Q: The target is CdiI, with this sequence: MADFEYYIKVGMALRCNSEGLWYLSMGDQVFFLQEEESFWRVLVLLEKPYEEVREKLEGGFCYLNVVLAGLDSESDYWIGLALSWIEQGGVEVSDVLLARLEGVVEGRSASQKNRHKAFSVLRKTGG

The starting nanobody is: QLQLVESGGGLVQPGGSLRLSCEASGFTYYKNSDYWYRQAPGKQRELVAFISSSKTSKYADSVKGRFTISRDNAKNTVYLQMNSLRPEDTAIYYCAKEVYPGKRPLTYWGKGTPVTVSS

All structures and binding effects discussed here are computed predictions, not measurements. What does the binder edit Y100W do?

A: It is predicted to destabilize the complex severely. In CDR3, Y100 rests against target E35 and E37 and hydrogen-bonds to S38. Tryptophan lacks the hydroxyl and may be too bulky here; no reliable binding pose emerges.

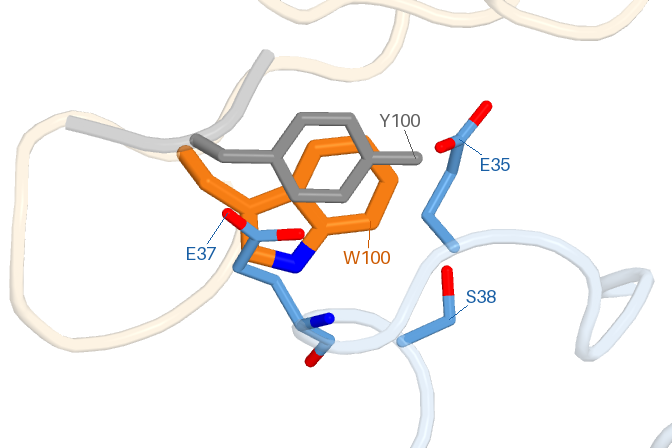
Y100W overlaid on the earlier pose, with the old side chain gray, the new one orange, and target E35, E37 and S38 blue. Throughout, dashed lines are the polar contacts of just the one model drawn; the description keeps to bonds found in a majority of the models.

Q: And F50G, in CDR2?

A: A large destabilization is predicted. The binder's F50 ring lies against target F32 and Q34. Glycine has no side chain and probably leaves that surface uncovered.

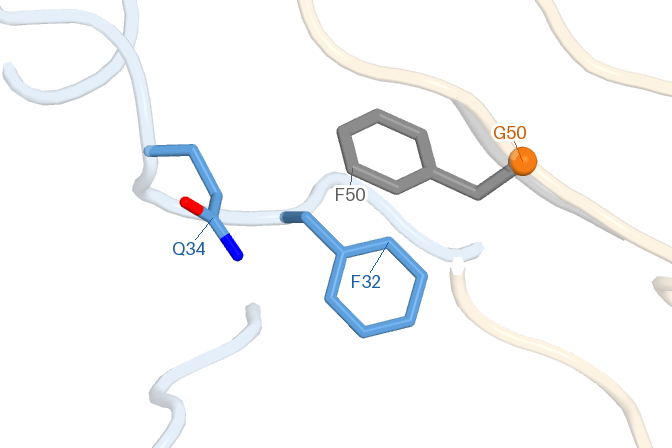
F50G on the earlier pose, beside target F32 and Q34.

Q: What about K103H/R104E, in CDR3?

A: The pair is predicted to destabilize the complex greatly. Binder K103 touches target E37, while R104 lies against target W40 and hydrogen-bonds to the S73 backbone. Trading positive charge for negative near an acidic residue may hurt, though neither edit is isolated.

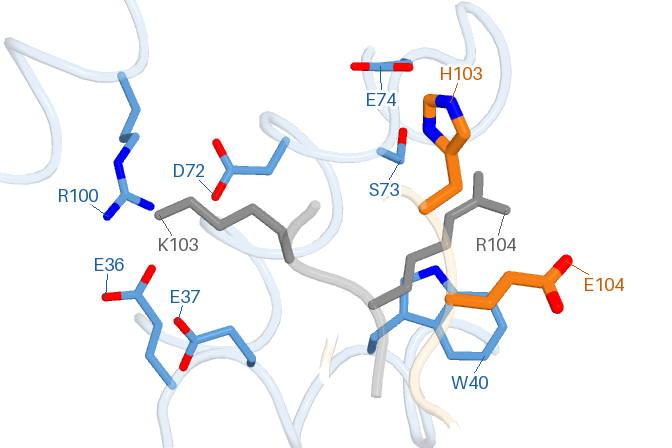
K103H/R104E on the earlier pose, with target E37, W40, D72 and S73.

Q: How does S33R fare in CDR1?

A: It is predicted to destabilize the complex sharply. The binder's small serine hydrogen-bonds to target E35. Arginine would complement that charge, so its size is the likelier problem.

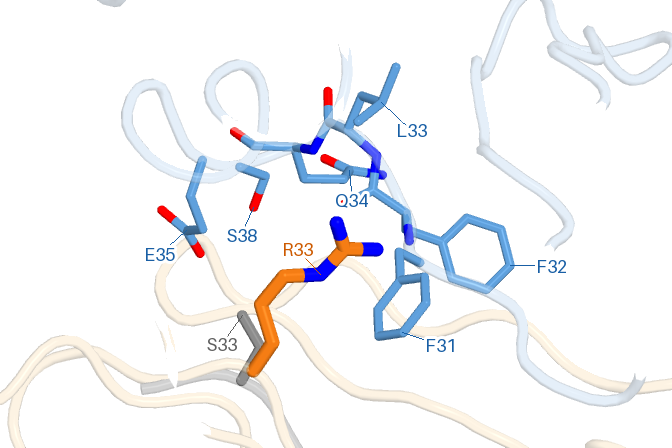
S33R on the earlier pose, near target F32, Q34 and E35.

Q: What happens with S57T/G102R?

A: Together they are predicted to stabilize the complex, making this the best design so far. Binder positions 57, in CDR2, and 102, in CDR3, have no consistent contact with the target before or after. The contacts therefore don't explain the gain, and neither edit can be credited alone.

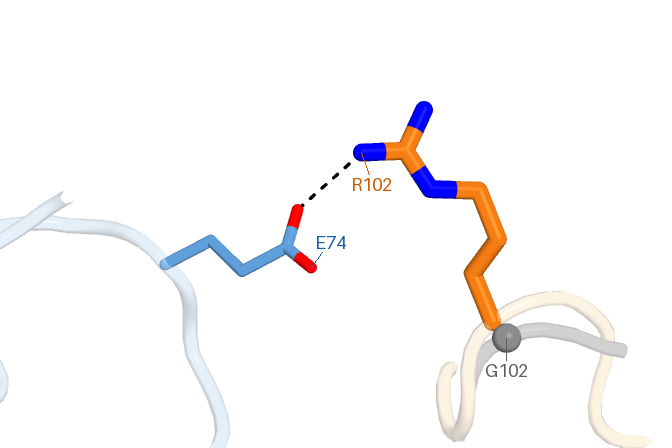
G102R beside target E74.

Q: Building on that design, what does E98M do?

A: The prediction is a strongly destabilized complex. E98, in CDR3, forms a salt bridge with target R41. Methionine has a similar length but no charge, which suggests that the charge matters.

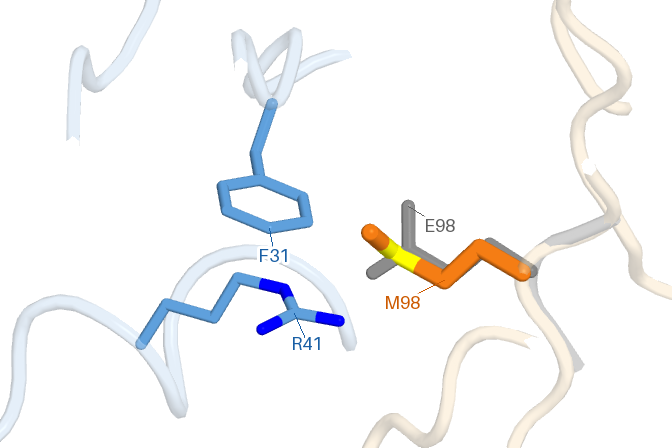
E98M on the earlier pose, with target F31 and R41.

Q: And P105E/T107S, further along CDR3?

A: These edits are predicted to destabilize the complex heavily. Binder P105 sits against target W40 and R41, and binder T107 hydrogen-bonds to that same arginine. Serine keeps a hydroxyl, so losing proline's rigid ring may matter more, but this design cannot separate the two.

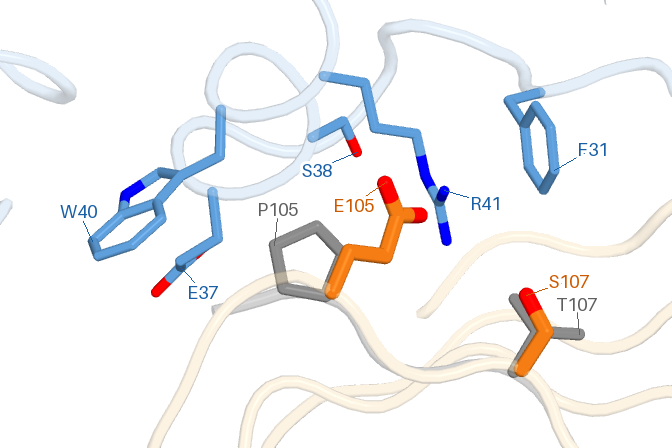
P105E/T107S on the earlier pose, near target W40 and R41.

Q: What comes of F50Y/L106H?

A: The combination is predicted to stabilize the complex, and both edits join the best design so far. Binder Y50 covers target F32 and Q34 as phenylalanine does, keeping the ring and adding a hydroxyl. CDR3 position 106 only grazes target R41 with either side chain. With contacts so similar, the source of the gain is unclear.

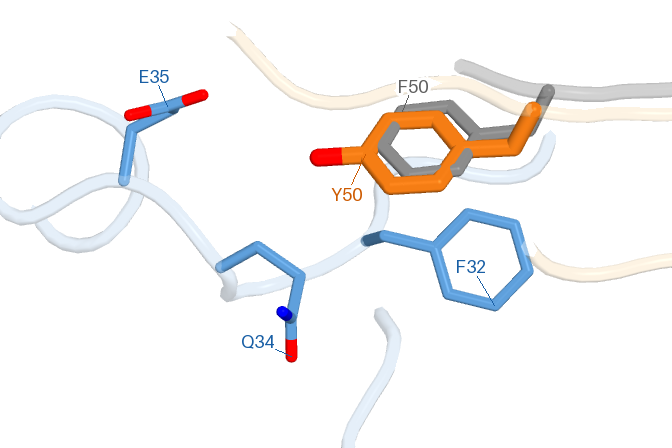
F50Y with target F32, Q34 and E35.

Q: What does S53E do in CDR2?

A: Marked destabilization is predicted. Binder S53 hydrogen-bonds to target E35 through both backbone and side chain. Glutamate removes the hydroxyl and would probably set two negative charges side by side.

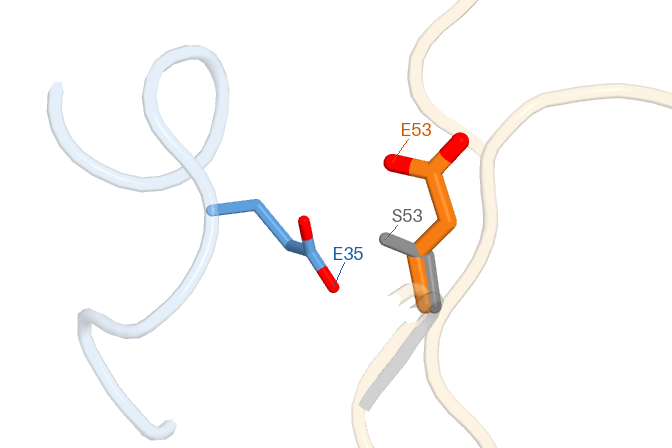
S53E on the earlier pose, beside target E35.

Q: And S52R, next door?

A: This too is predicted to destabilize the complex greatly. Binder S52 only brushes target Q34 and E35, so there is little contact to lose. More plausibly, arginine cannot fit so close to the target.

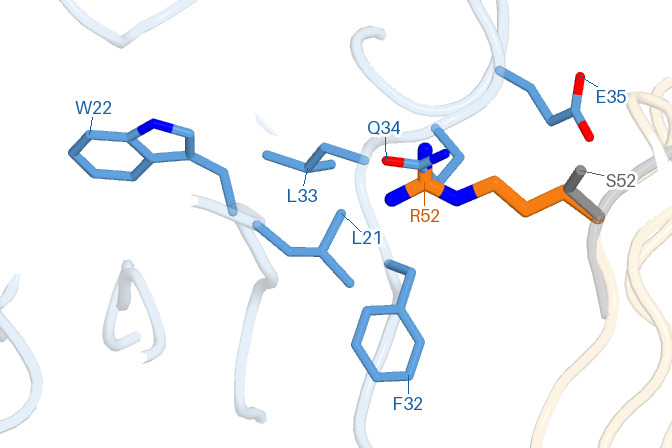
S52R on the earlier pose, among target L21, F32, Q34 and E35.

Q: How about K103G?

A: It is predicted to destabilize the complex by a wide margin. In the best design so far, binder K103 lies against target E37 and D72 and forms a salt bridge with D72. Glycine would avoid any repulsion from nearby target R100, but losing those contacts, and perhaps loosening the loop, seems to cost more.

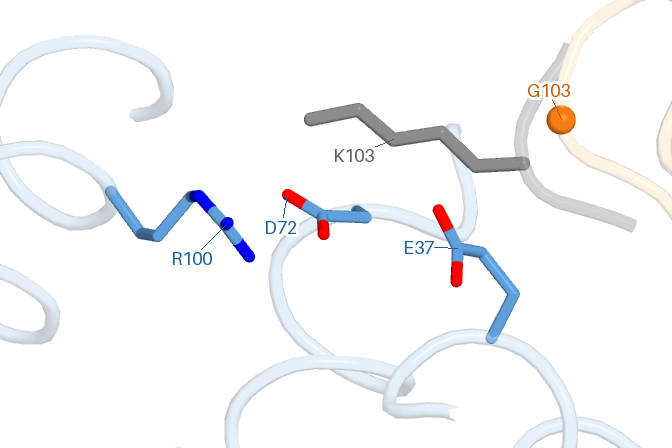
K103G on the earlier pose, with target E37, D72 and R100.

Q: What is the effect of P105L?

A: Severe destabilization is predicted. Leucine is nonpolar, yet like the earlier design with glutamate here, this one has no dependable pose. Proline's compact shape or backbone restraint may be what seats CDR3 against target W40 and R41.

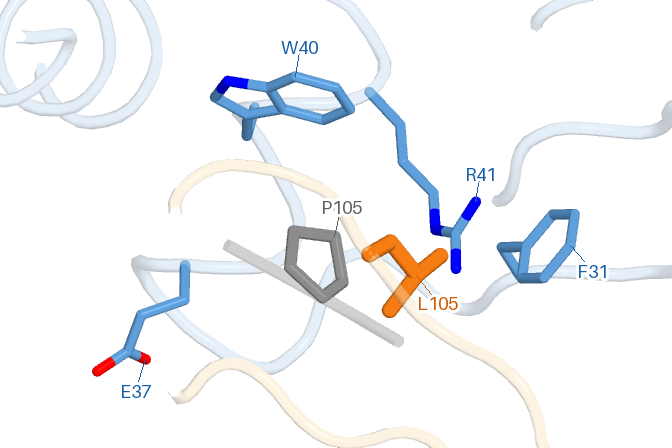
P105L on the earlier pose, beside target W40 and R41.

Q: And K103H/R104F?

A: The pair is predicted to destabilize the complex strongly, and the binder shifts position. Binder H103 loses lysine's contacts with target E37 and D72 and merely skims W40. Binder F104 still meets target W40 but cannot make arginine's hydrogen bond to the S73 backbone. Contact with W40 apparently cannot make up for those polar interactions.

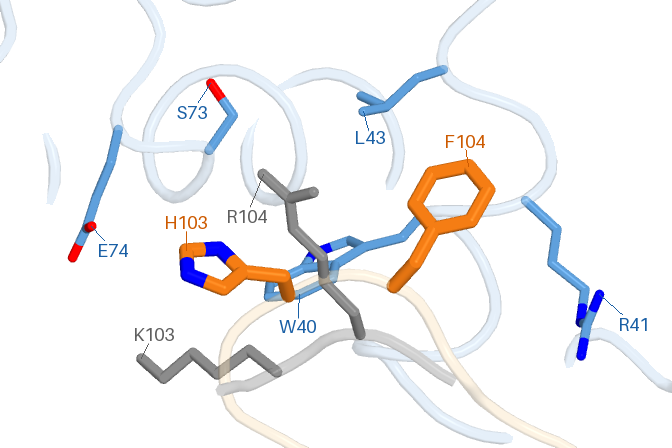
K103H/R104F with the old binder overlaid on the new pose, near target W40, R41 and S73.

Q: What about E98Y/Y100P?

A: A large destabilization of the complex is predicted. The binder gives up both its salt bridge to target R41 and the ring that lies on target E35 and E37, and proline may also distort CDR3. Either edit could be responsible.

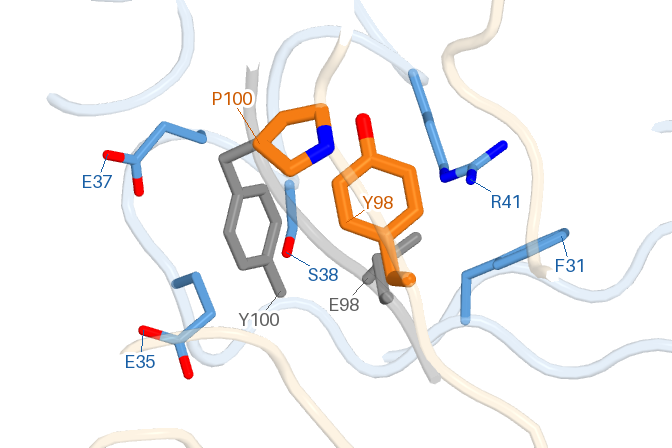
E98Y/Y100P on the earlier pose, with target E35, E37 and R41.

Q: How does K58Y fare in CDR2?

A: It is predicted to stabilize the complex and is carried forward. Binder K58 forms a salt bridge with target E19 and touches L21 and F32; tyrosine keeps only the F32 contact. Elsewhere, binder T56 now meets target L21 and binder Y100 meets target S38, while binder K31 loses its salt bridge to target E35. Aromatic packing and these adjustments may outweigh the lost charge pairs.

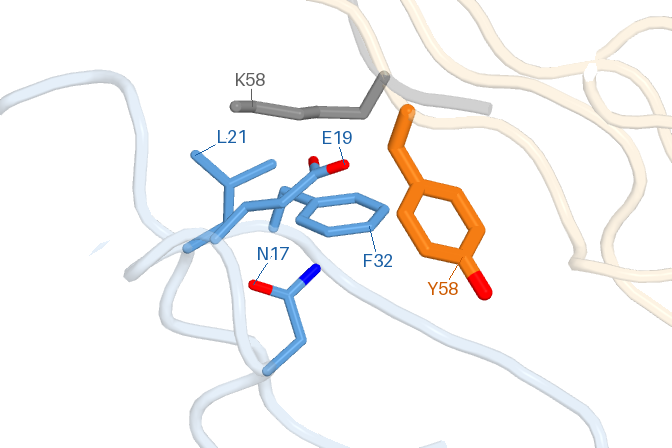
K58Y with target N17, E19, L21 and F32.

Q: And Y50K?

A: That edit is predicted to destabilize the complex sharply. Lysine puts a flexible, charged chain where the binder's ring covers target F32 and Q34. Taken with F50G, this points to a need for an aromatic side chain.

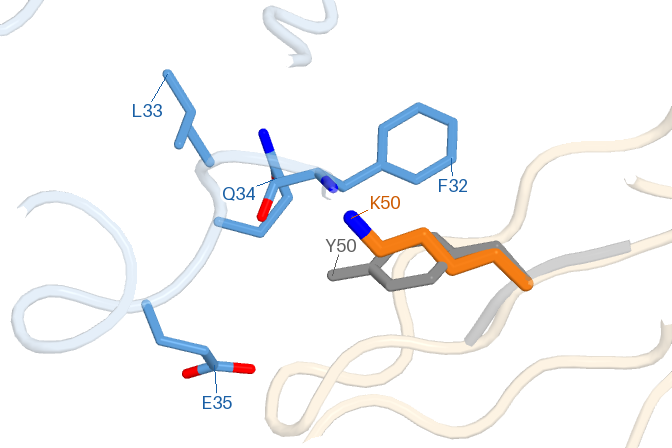
Y50K on the earlier pose, beside target F32 and Q34.

Q: Which design ranks highest overall?

A: The one carrying F50Y/S57T/K58Y/G102R/L106H, a set predicted to stabilize the complex greatly relative to the start. Its sequence is: QLQLVESGGGLVQPGGSLRLSCEASGFTYYKNSDYWYRQAPGKQRELVAYISSSKTTYYADSVKGRFTISRDNAKNTVYLQMNSLRPEDTAIYYCAKEVYPRKRPHTYWGKGTPVTVSS

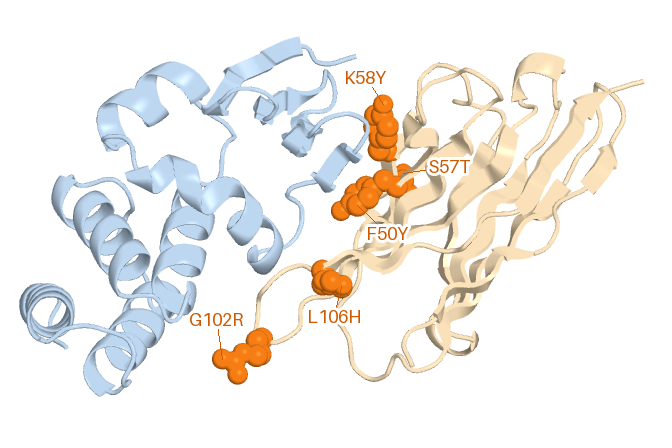
The whole final complex, with the target pale blue, the binder pale orange, and side chains that differ from the start as orange spheres.

Q: What does this target want from a binder?

A: The predictions favor aromatic and nonpolar side chains around the target strand bearing F32. In the confidently modelled final interface, binder Y35, L47, Y50 and Y58 supply them. Binder Y35 and Y37 also hydrogen-bond to that strand's backbone.

Near target Q34 and E35, the predictions favor small serines at binder positions 33, 52 and 53. Against the helix carrying target E37, W40 and R41, they favor keeping CDR3's acidic E98, aromatic Y100, rigid P105 and basic K103 and R104, with T107 adding a hydrogen bond.

Positive charges meet the target's acidic residues: in the final model, binder K31, R45, K64, R102 and K103 pair with target E37, D28, E19, E74 and D72, respectively, although only K103 is edited on its own.

The predictions argue against long, charged replacements for those serines, removing the ring at binder position 50, enlarging the ring at 100, replacing P105, or stripping the charge from E98 or K103.